The target was a putative pterin-4-alpha-carbinolamine dehydratase.

Target sequence: MSELAQERCVACRKSAPRVTSGDVAELKPQIPDWMLYEVGGIPRLERIFRFPDFKTALAFTVRVGDLAEAEEHHPMLVTEWGRVTVMWWTHAINGLHRNDFVMAAKTDQLAAEFAERSHDQMR

Starting nanobody, numbered sequentially along the chain: QVQLVESGGGLVQPGGRLRLSCAASGFTEPINSFQWYRQSPGTERELVAAILLSLGFADYGDSVKGRFTISRDNAKTTVYLEMNSLKPEDTATYYCSAGTATPRYWGRGTQVTVSS

All structures and outcomes here were predicted by a model, and none was verified by measurement.

## Trial 1: Binder positions 52 and 101

Isoleucine in place of Leu52 in CDR2, with glycine in place of Ala101 in CDR3, was expected to improve binding. Like the leucine, Ile52 rested against the target's Leu36, Tyr37, Glu38 and Pro43. Ala101 had only grazed target Gly40, whereas Gly101 made a backbone-to-backbone hydrogen bond with target Gly41. Glycine's flexibility may have allowed that approach, though neither replacement was tested alone. The pair became the incumbent, our best design so far.

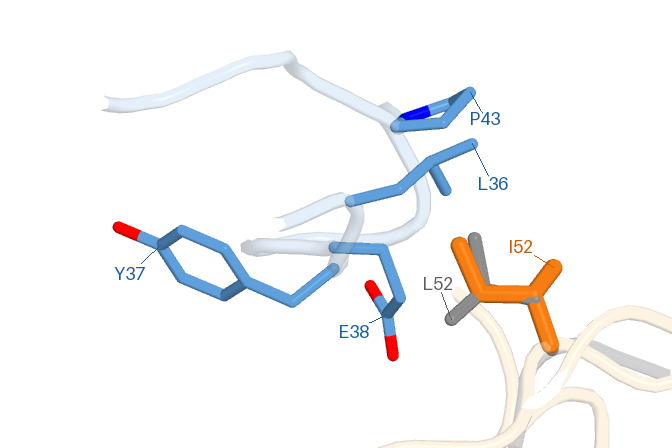
Isoleucine in place of binder Leu52, beside Leu36, Tyr37, Glu38 and Pro43, with the old side chain gray, the new one orange and target residues blue. Each close-up shows one of several predicted models, with close polar atoms joined by dashes; a bond that most other predictions lack is treated as absent in the text.

## Trial 2: Binder position 57

Methionine in place of Phe57 in CDR2 was predicted to reduce affinity. The ring had lain against target Val24, Lys28 and Leu36; methionine traded Lys28 for Ser21. Binder Ser33's hydrogen bond also moved from target Glu38's side chain to its backbone, suggesting a wider adjustment. The incumbent stayed.

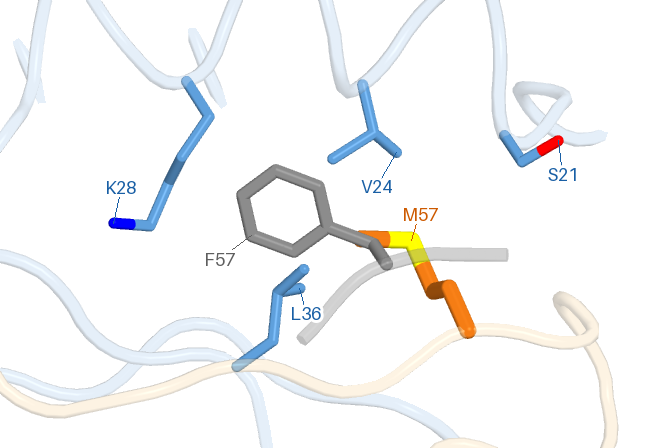
Methionine in place of binder Phe57, with target Ser21, Val24, Lys28 and Leu36.

## Trial 3: Binder positions 33 and 101

With asparagine in place of Ser33 in CDR1 and leucine in place of Gly101, the modelled interaction lost much strength against the incumbent. No reliable pose emerged. Both small residues had hydrogen-bonded to the target, serine to Glu38 and glycine to Gly41, and either site may have lacked room for more.

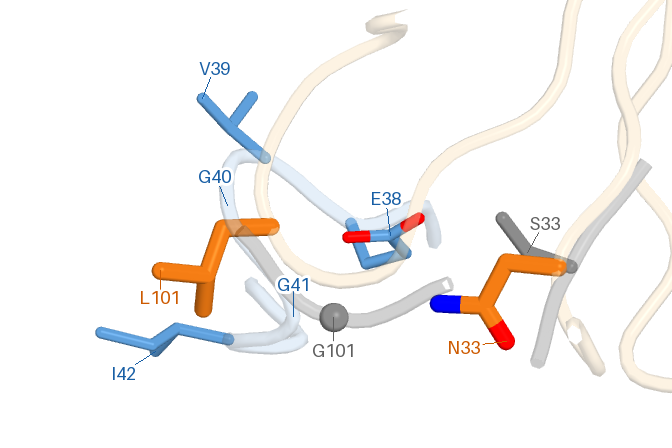
Asparagine and leucine in place of binder Ser33 and Gly101, overlaid on the earlier pose near target Glu38 through Ile42.

## Trial 4: Binder position 104

Once aspartate was introduced in place of Arg104 in CDR3, the predicted interaction strengthened. Notice that this gave up a salt bridge with target Glu38. Aspartate hydrogen-bonded to the backbone of target Gly40 instead, while binder Asn32 gained a hydrogen bond to Glu38 and binder Leu55 reached target Thr20. Those contacts apparently outweighed the lost charge pair, and this became the incumbent.

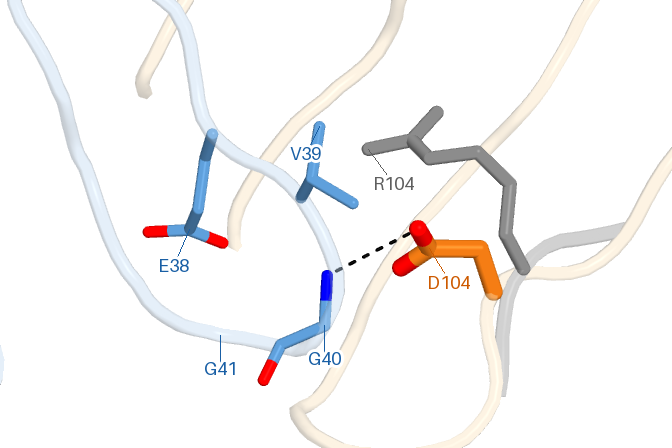
Aspartate in place of binder Arg104, with target Glu38, Val39, Gly40 and Gly41.

## Trial 5: Binder positions 57 and 59

When the binder carried isoleucine in place of Phe57 and glycine in place of Asp59, its computed affinity fell sharply. The model could not place it confidently. Asp59, in CDR2, had formed a salt bridge with target Lys28, touched Met35 and hydrogen-bonded to Leu36's backbone. Glycine offered no side chain for those jobs, although losing the ring may also have mattered.

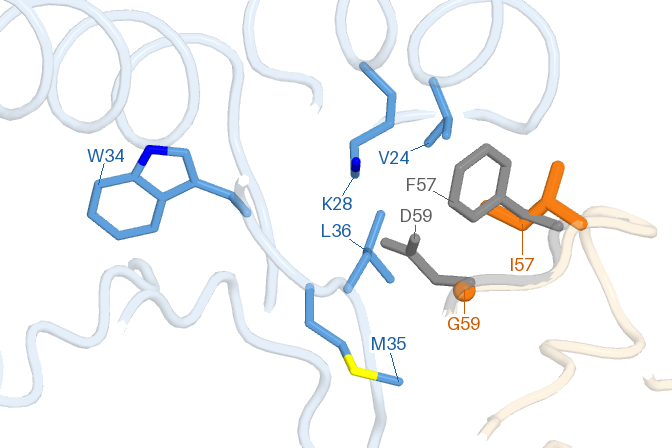
Isoleucine and glycine in place of binder Phe57 and Asp59, overlaid on the earlier pose near target Val24, Lys28 and Trp34 through Leu36.

## Trial 6: Binder positions 52 and 57

Leucine in place of Ile52, with tyrosine in place of Phe57, was expected to weaken binding greatly. The pose became uncertain. Leucine had fitted in the starting design, so suspicion fell on tyrosine's added hydroxyl near the target's nonpolar Val24 and Leu36, but this trial could not separate the two.

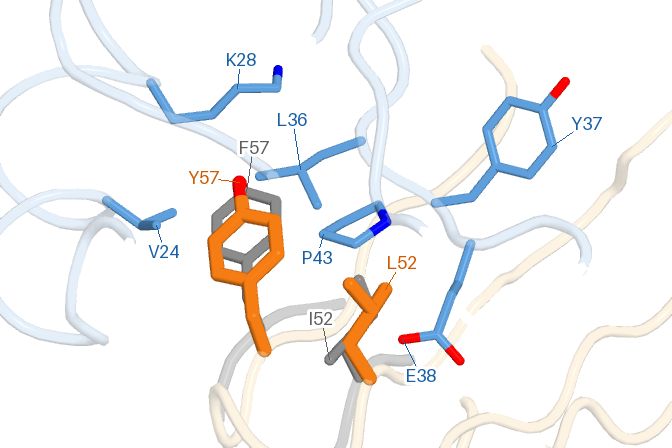
Leucine and tyrosine in place of binder Ile52 and Phe57, with target Val24, Lys28, Leu36 through Glu38, and Pro43.

## Trial 7: Binder position 55

Isoleucine in place of Leu55 in CDR2 was scored by the model as affinity-reducing. Leucine had nestled against target Thr20 and Val24; isoleucine met only Ser21. Branching closer to the backbone probably suited this spot less well, despite the similar greasiness. We kept leucine.

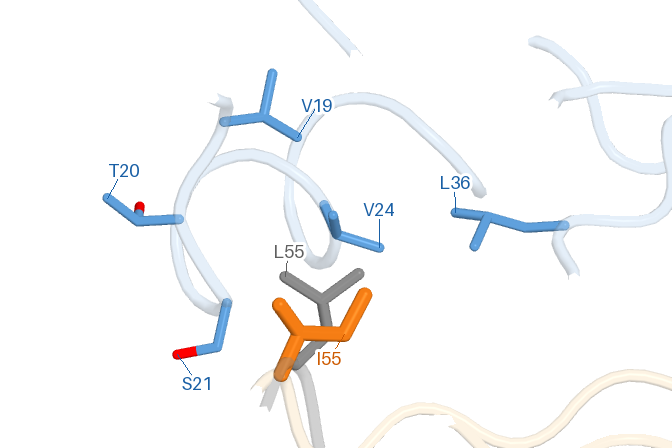
Isoleucine in place of binder Leu55, with target Val19 through Ser21, Val24 and Leu36.

## Trial 8: Binder positions 56 and 57

With aspartate in place of Gly56 and methionine in place of Phe57, the predicted interaction gained strength over the incumbent. Gly56 had made no lasting contact, and Asp56 only brushed target Ser21. This time methionine kept all the ring's partners, target Val24, Lys28 and Leu36. Why the difference from trial 2? The contacts did not say; either Asp56 or the since-acquired Asp104 could have helped it settle. Both replacements went forward.

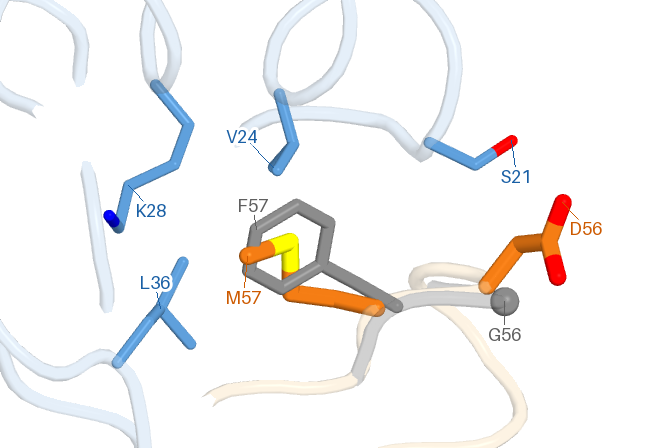
Aspartate and methionine in place of binder Gly56 and Phe57, with target Ser21, Val24, Lys28 and Leu36.

## Trial 9: Binder positions 32 and 59

Once glycine stood in place of Asn32 in CDR1 and glutamate in place of Asp59, the modelled interaction weakened markedly. Gly32 bonded to target Glu38 backbone to backbone, but Glu59 merely skimmed target Lys28 and Leu36. The binder shifted, its Leu47 and Ala50 leaving target Tyr37 and its Gln35 losing Glu38's backbone. Keeping the negative charge had not kept the salt bridge, perhaps because glutamate was too long.

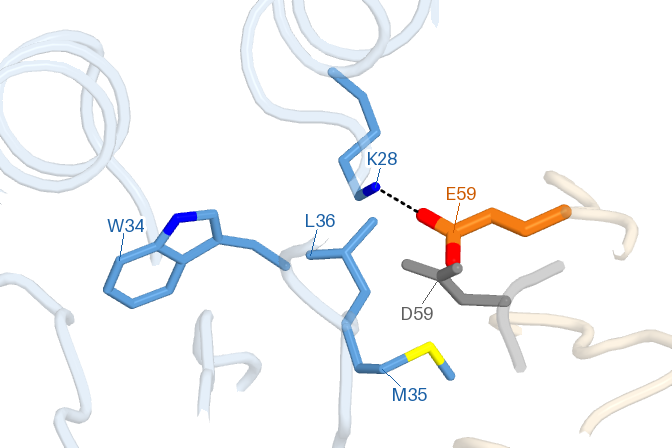
Glutamate in place of binder Asp59, with target Lys28, Trp34, Met35 and Leu36.

## Trial 10: Binder position 33

When the binder carried alanine in place of Ser33, its predicted affinity dropped steeply. No dependable pose remained. Serine had sat against target Glu38, and alanine removed only its hydroxyl. That group seemed important, although the incumbent showed no hydrogen bond from it to the target.

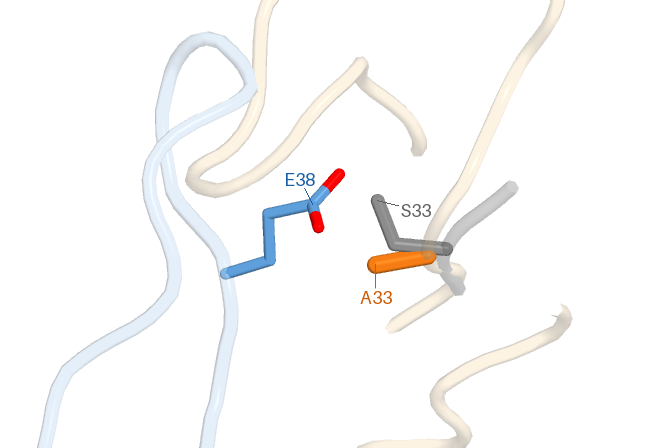
Alanine in place of binder Ser33, overlaid on the earlier pose beside target Glu38.

## Trial 11: Binder position 55

Lysine in place of Leu55 was expected to weaken binding severely. The model found no convincing arrangement. A long, charged side chain was presumably a poor substitute for leucine's nonpolar fit against target Thr20 and Val24.

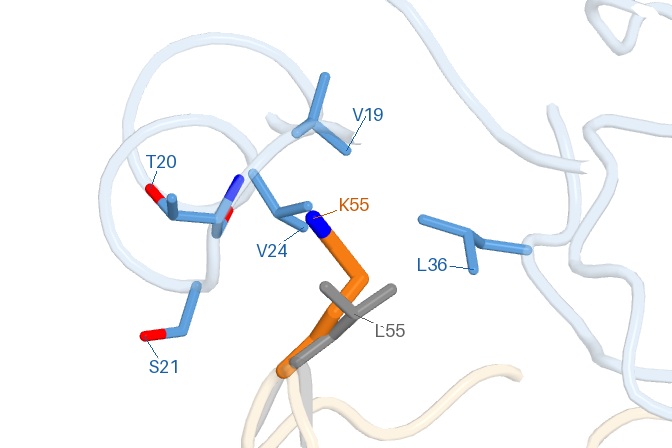
Lysine in place of binder Leu55, overlaid on the earlier pose near target Val19 through Ser21, Val24 and Leu36.

## Trial 12: Binder position 104

Arginine in place of Asp104 was predicted to be strongly affinity-reducing. Aspartate had leaned on target Val39 and bonded to Gly40's backbone. Arginine made only glancing contact with target Tyr37 and Val39, without recovering its old salt bridge, and binder Asn32 lost its bond to target Glu38. This reversal supported trial 4, so aspartate stayed.

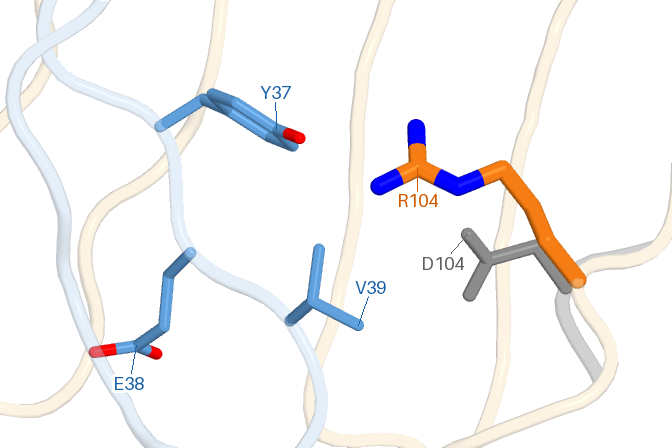
Arginine in place of binder Asp104, with the old binder overlaid on the new pose near target Tyr37, Glu38 and Val39.

## Trial 13: Binder positions 56 and 57

With asparagine in place of Asp56 and glutamate in place of Met57, the computed interaction lost considerable strength. The binder had no well-defined placement. Asp56 had hardly met the target, so the likelier cause was a charge where methionine had covered target Val24 and Leu36, even with Lys28 nearby. Neither replacement was isolated.

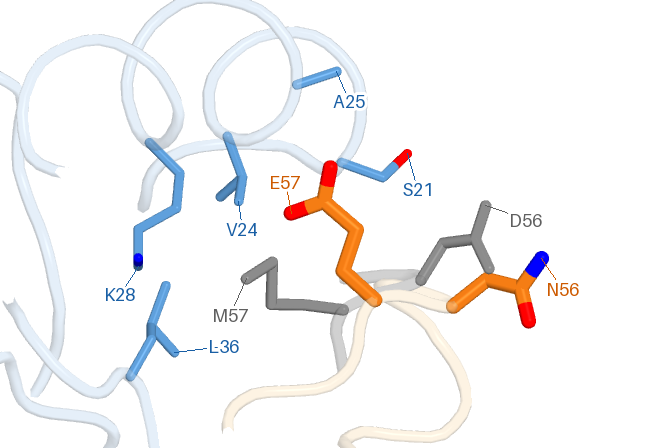
Asparagine and glutamate in place of binder Asp56 and Met57, overlaid on the earlier pose near target Ser21, Val24, Ala25, Lys28 and Leu36.

## Trial 14: Binder positions 52 and 103

Once leucine was introduced in place of both Ile52 and CDR3's Pro103, the predicted interaction weakened. Position 52 still touched target Leu36, Tyr37 and Glu38, and neither residue at 103 made steady contact. Elsewhere, the hydrogen bond to target Glu38 passed from binder Asn32 to Ser33, and binder Leu55 lost target Thr20. The effect seemed indirect, and the incumbent stood.

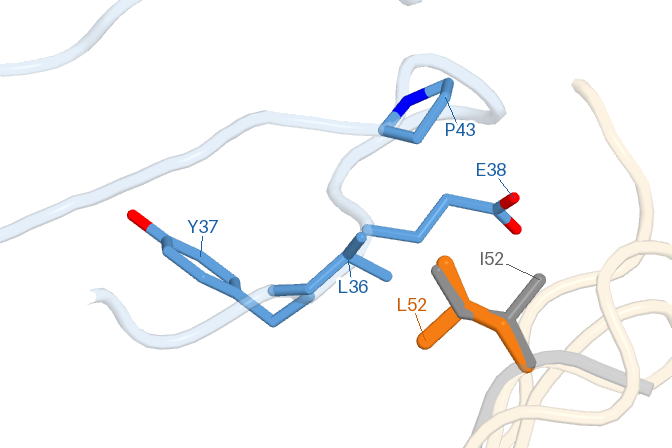
Leucine in place of binder Ile52, with target Leu36, Tyr37, Glu38 and Pro43.

## Trial 15: Binder position 59

When the binder carried glutamine in place of Asp59, its modelled affinity fell a long way. No trustworthy pose was found. Here position 59 changed alone: glutamine was longer and neutral, unable to form a salt bridge with target Lys28. Alongside the glycine and glutamate variants, this suggested that both charge and reach mattered.

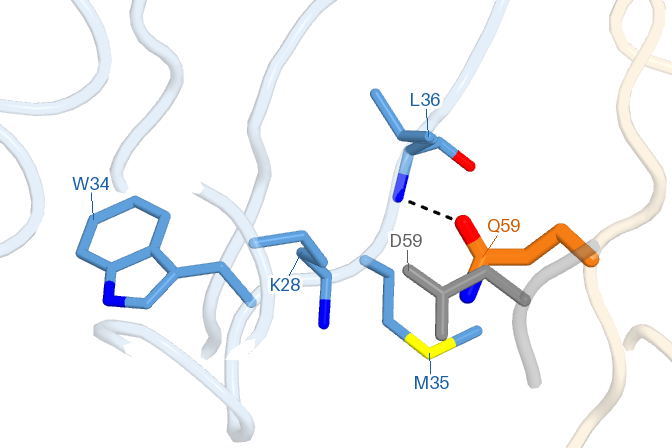
Glutamine in place of binder Asp59, with target Lys28, Trp34, Met35 and Leu36.

## Trial 16: Binder position 33

Threonine in place of Ser33 was expected to weaken binding substantially. The complex could not be modelled with confidence. Threonine kept the hydroxyl but added a methyl group beside target Glu38. Since alanine had also fared badly, the site appeared to need both polarity and very little bulk.

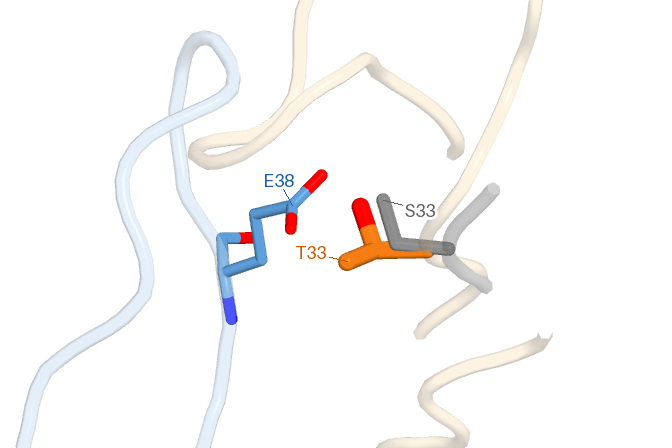
Threonine in place of binder Ser33, overlaid on the earlier pose beside target Glu38.

## Trial 17: Binder positions 54 and 101

Glycine in place of Ser54 in CDR2, with isoleucine in place of Gly101, came out as strongly affinity-reducing in the prediction. The pose was unresolved. Ser54 had scarcely reached target Ser21, whereas Gly101 had bonded to target Gly41. Bulk at 101 plausibly obstructed that approach, though, as in trial 3, a second replacement clouded the reading.

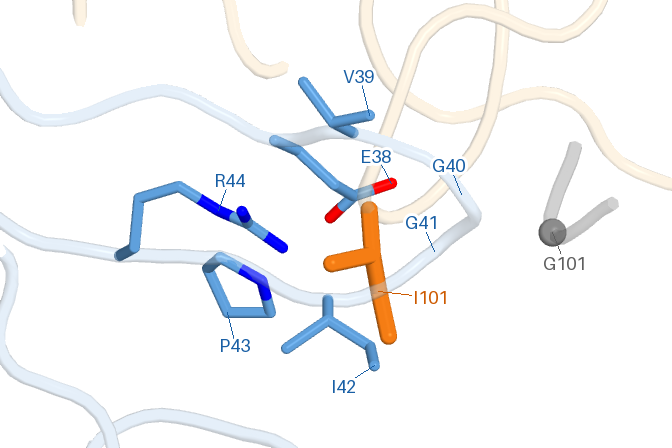
Isoleucine in place of binder Gly101, overlaid on the earlier pose near target Glu38 through Arg44.

## Trial 18: Binder positions 32 and 52

With arginine in place of Asn32 and tryptophan in place of Ile52, the predicted interaction lost a great deal of strength. No credible pose emerged. Asn32 had hydrogen-bonded to target Glu38, and Ile52 had fitted against target Leu36 through Glu38. Either larger side chain could have crowded that strand, so the incumbent remained.

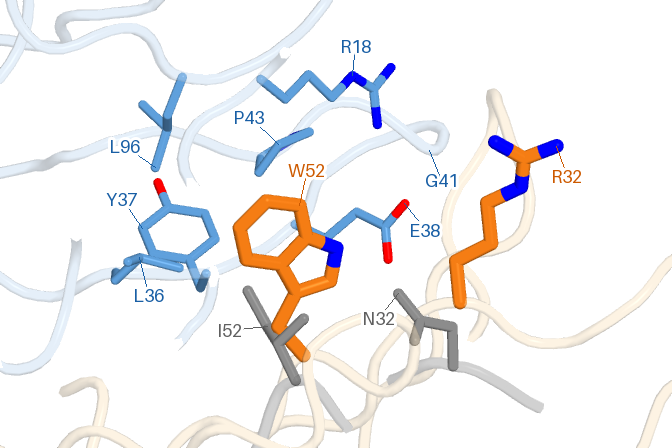
Arginine and tryptophan in place of binder Asn32 and Ile52, with target Arg18, Leu36 through Glu38, Gly41, Pro43 and Leu96.

## What the target wanted

The best design came from trial 8 and carried Ile52, Asp56, Met57, Gly101 and Asp104. It had a confidently modelled interface and was predicted to bind far better than the starting nanobody.

Final sequence: QVQLVESGGGLVQPGGRLRLSCAASGFTEPINSFQWYRQSPGTERELVAAIILSLDMADYGDSVKGRFTISRDNAKTTVYLEMNSLKPEDTATYYCSAGTGTPDYWGRGTQVTVSS

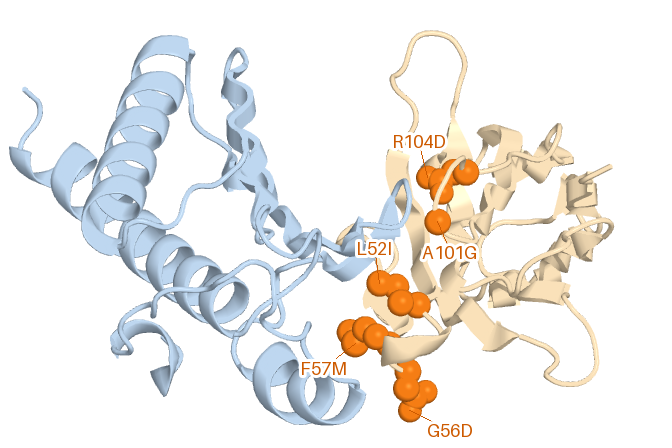
The final complex, with the target pale blue, the binder pale orange and side chains that differ from the start as orange spheres.

The predictions favored a close fit along the target's strand from Met35 to Val39. Binder Leu47, Ala50 and Ile52 supplied nonpolar contact around target Tyr37, while the binder's polar Asn32, Ser33 and Gln35 attended to target Glu38. Beside the target's helix, they favored binder Leu55 and a nonpolar residue at 57 against Val24, with methionine preferred only in the design that also had Asp56 and Asp104. Short, acidic Asp59 tied the binder to target Lys28 and Leu36's backbone, and binder Gly101 and Asp104 met the backbone of the target's Gly40–Gly41 loop.

They argued against replacing binder Ser33 or Asp59, even conservatively, against isoleucine or lysine at 55, and against arginine at 104. Less certainly, because those replacements came in pairs, they disfavored large side chains at binder positions 32, 52 and 101, and added polarity at 57.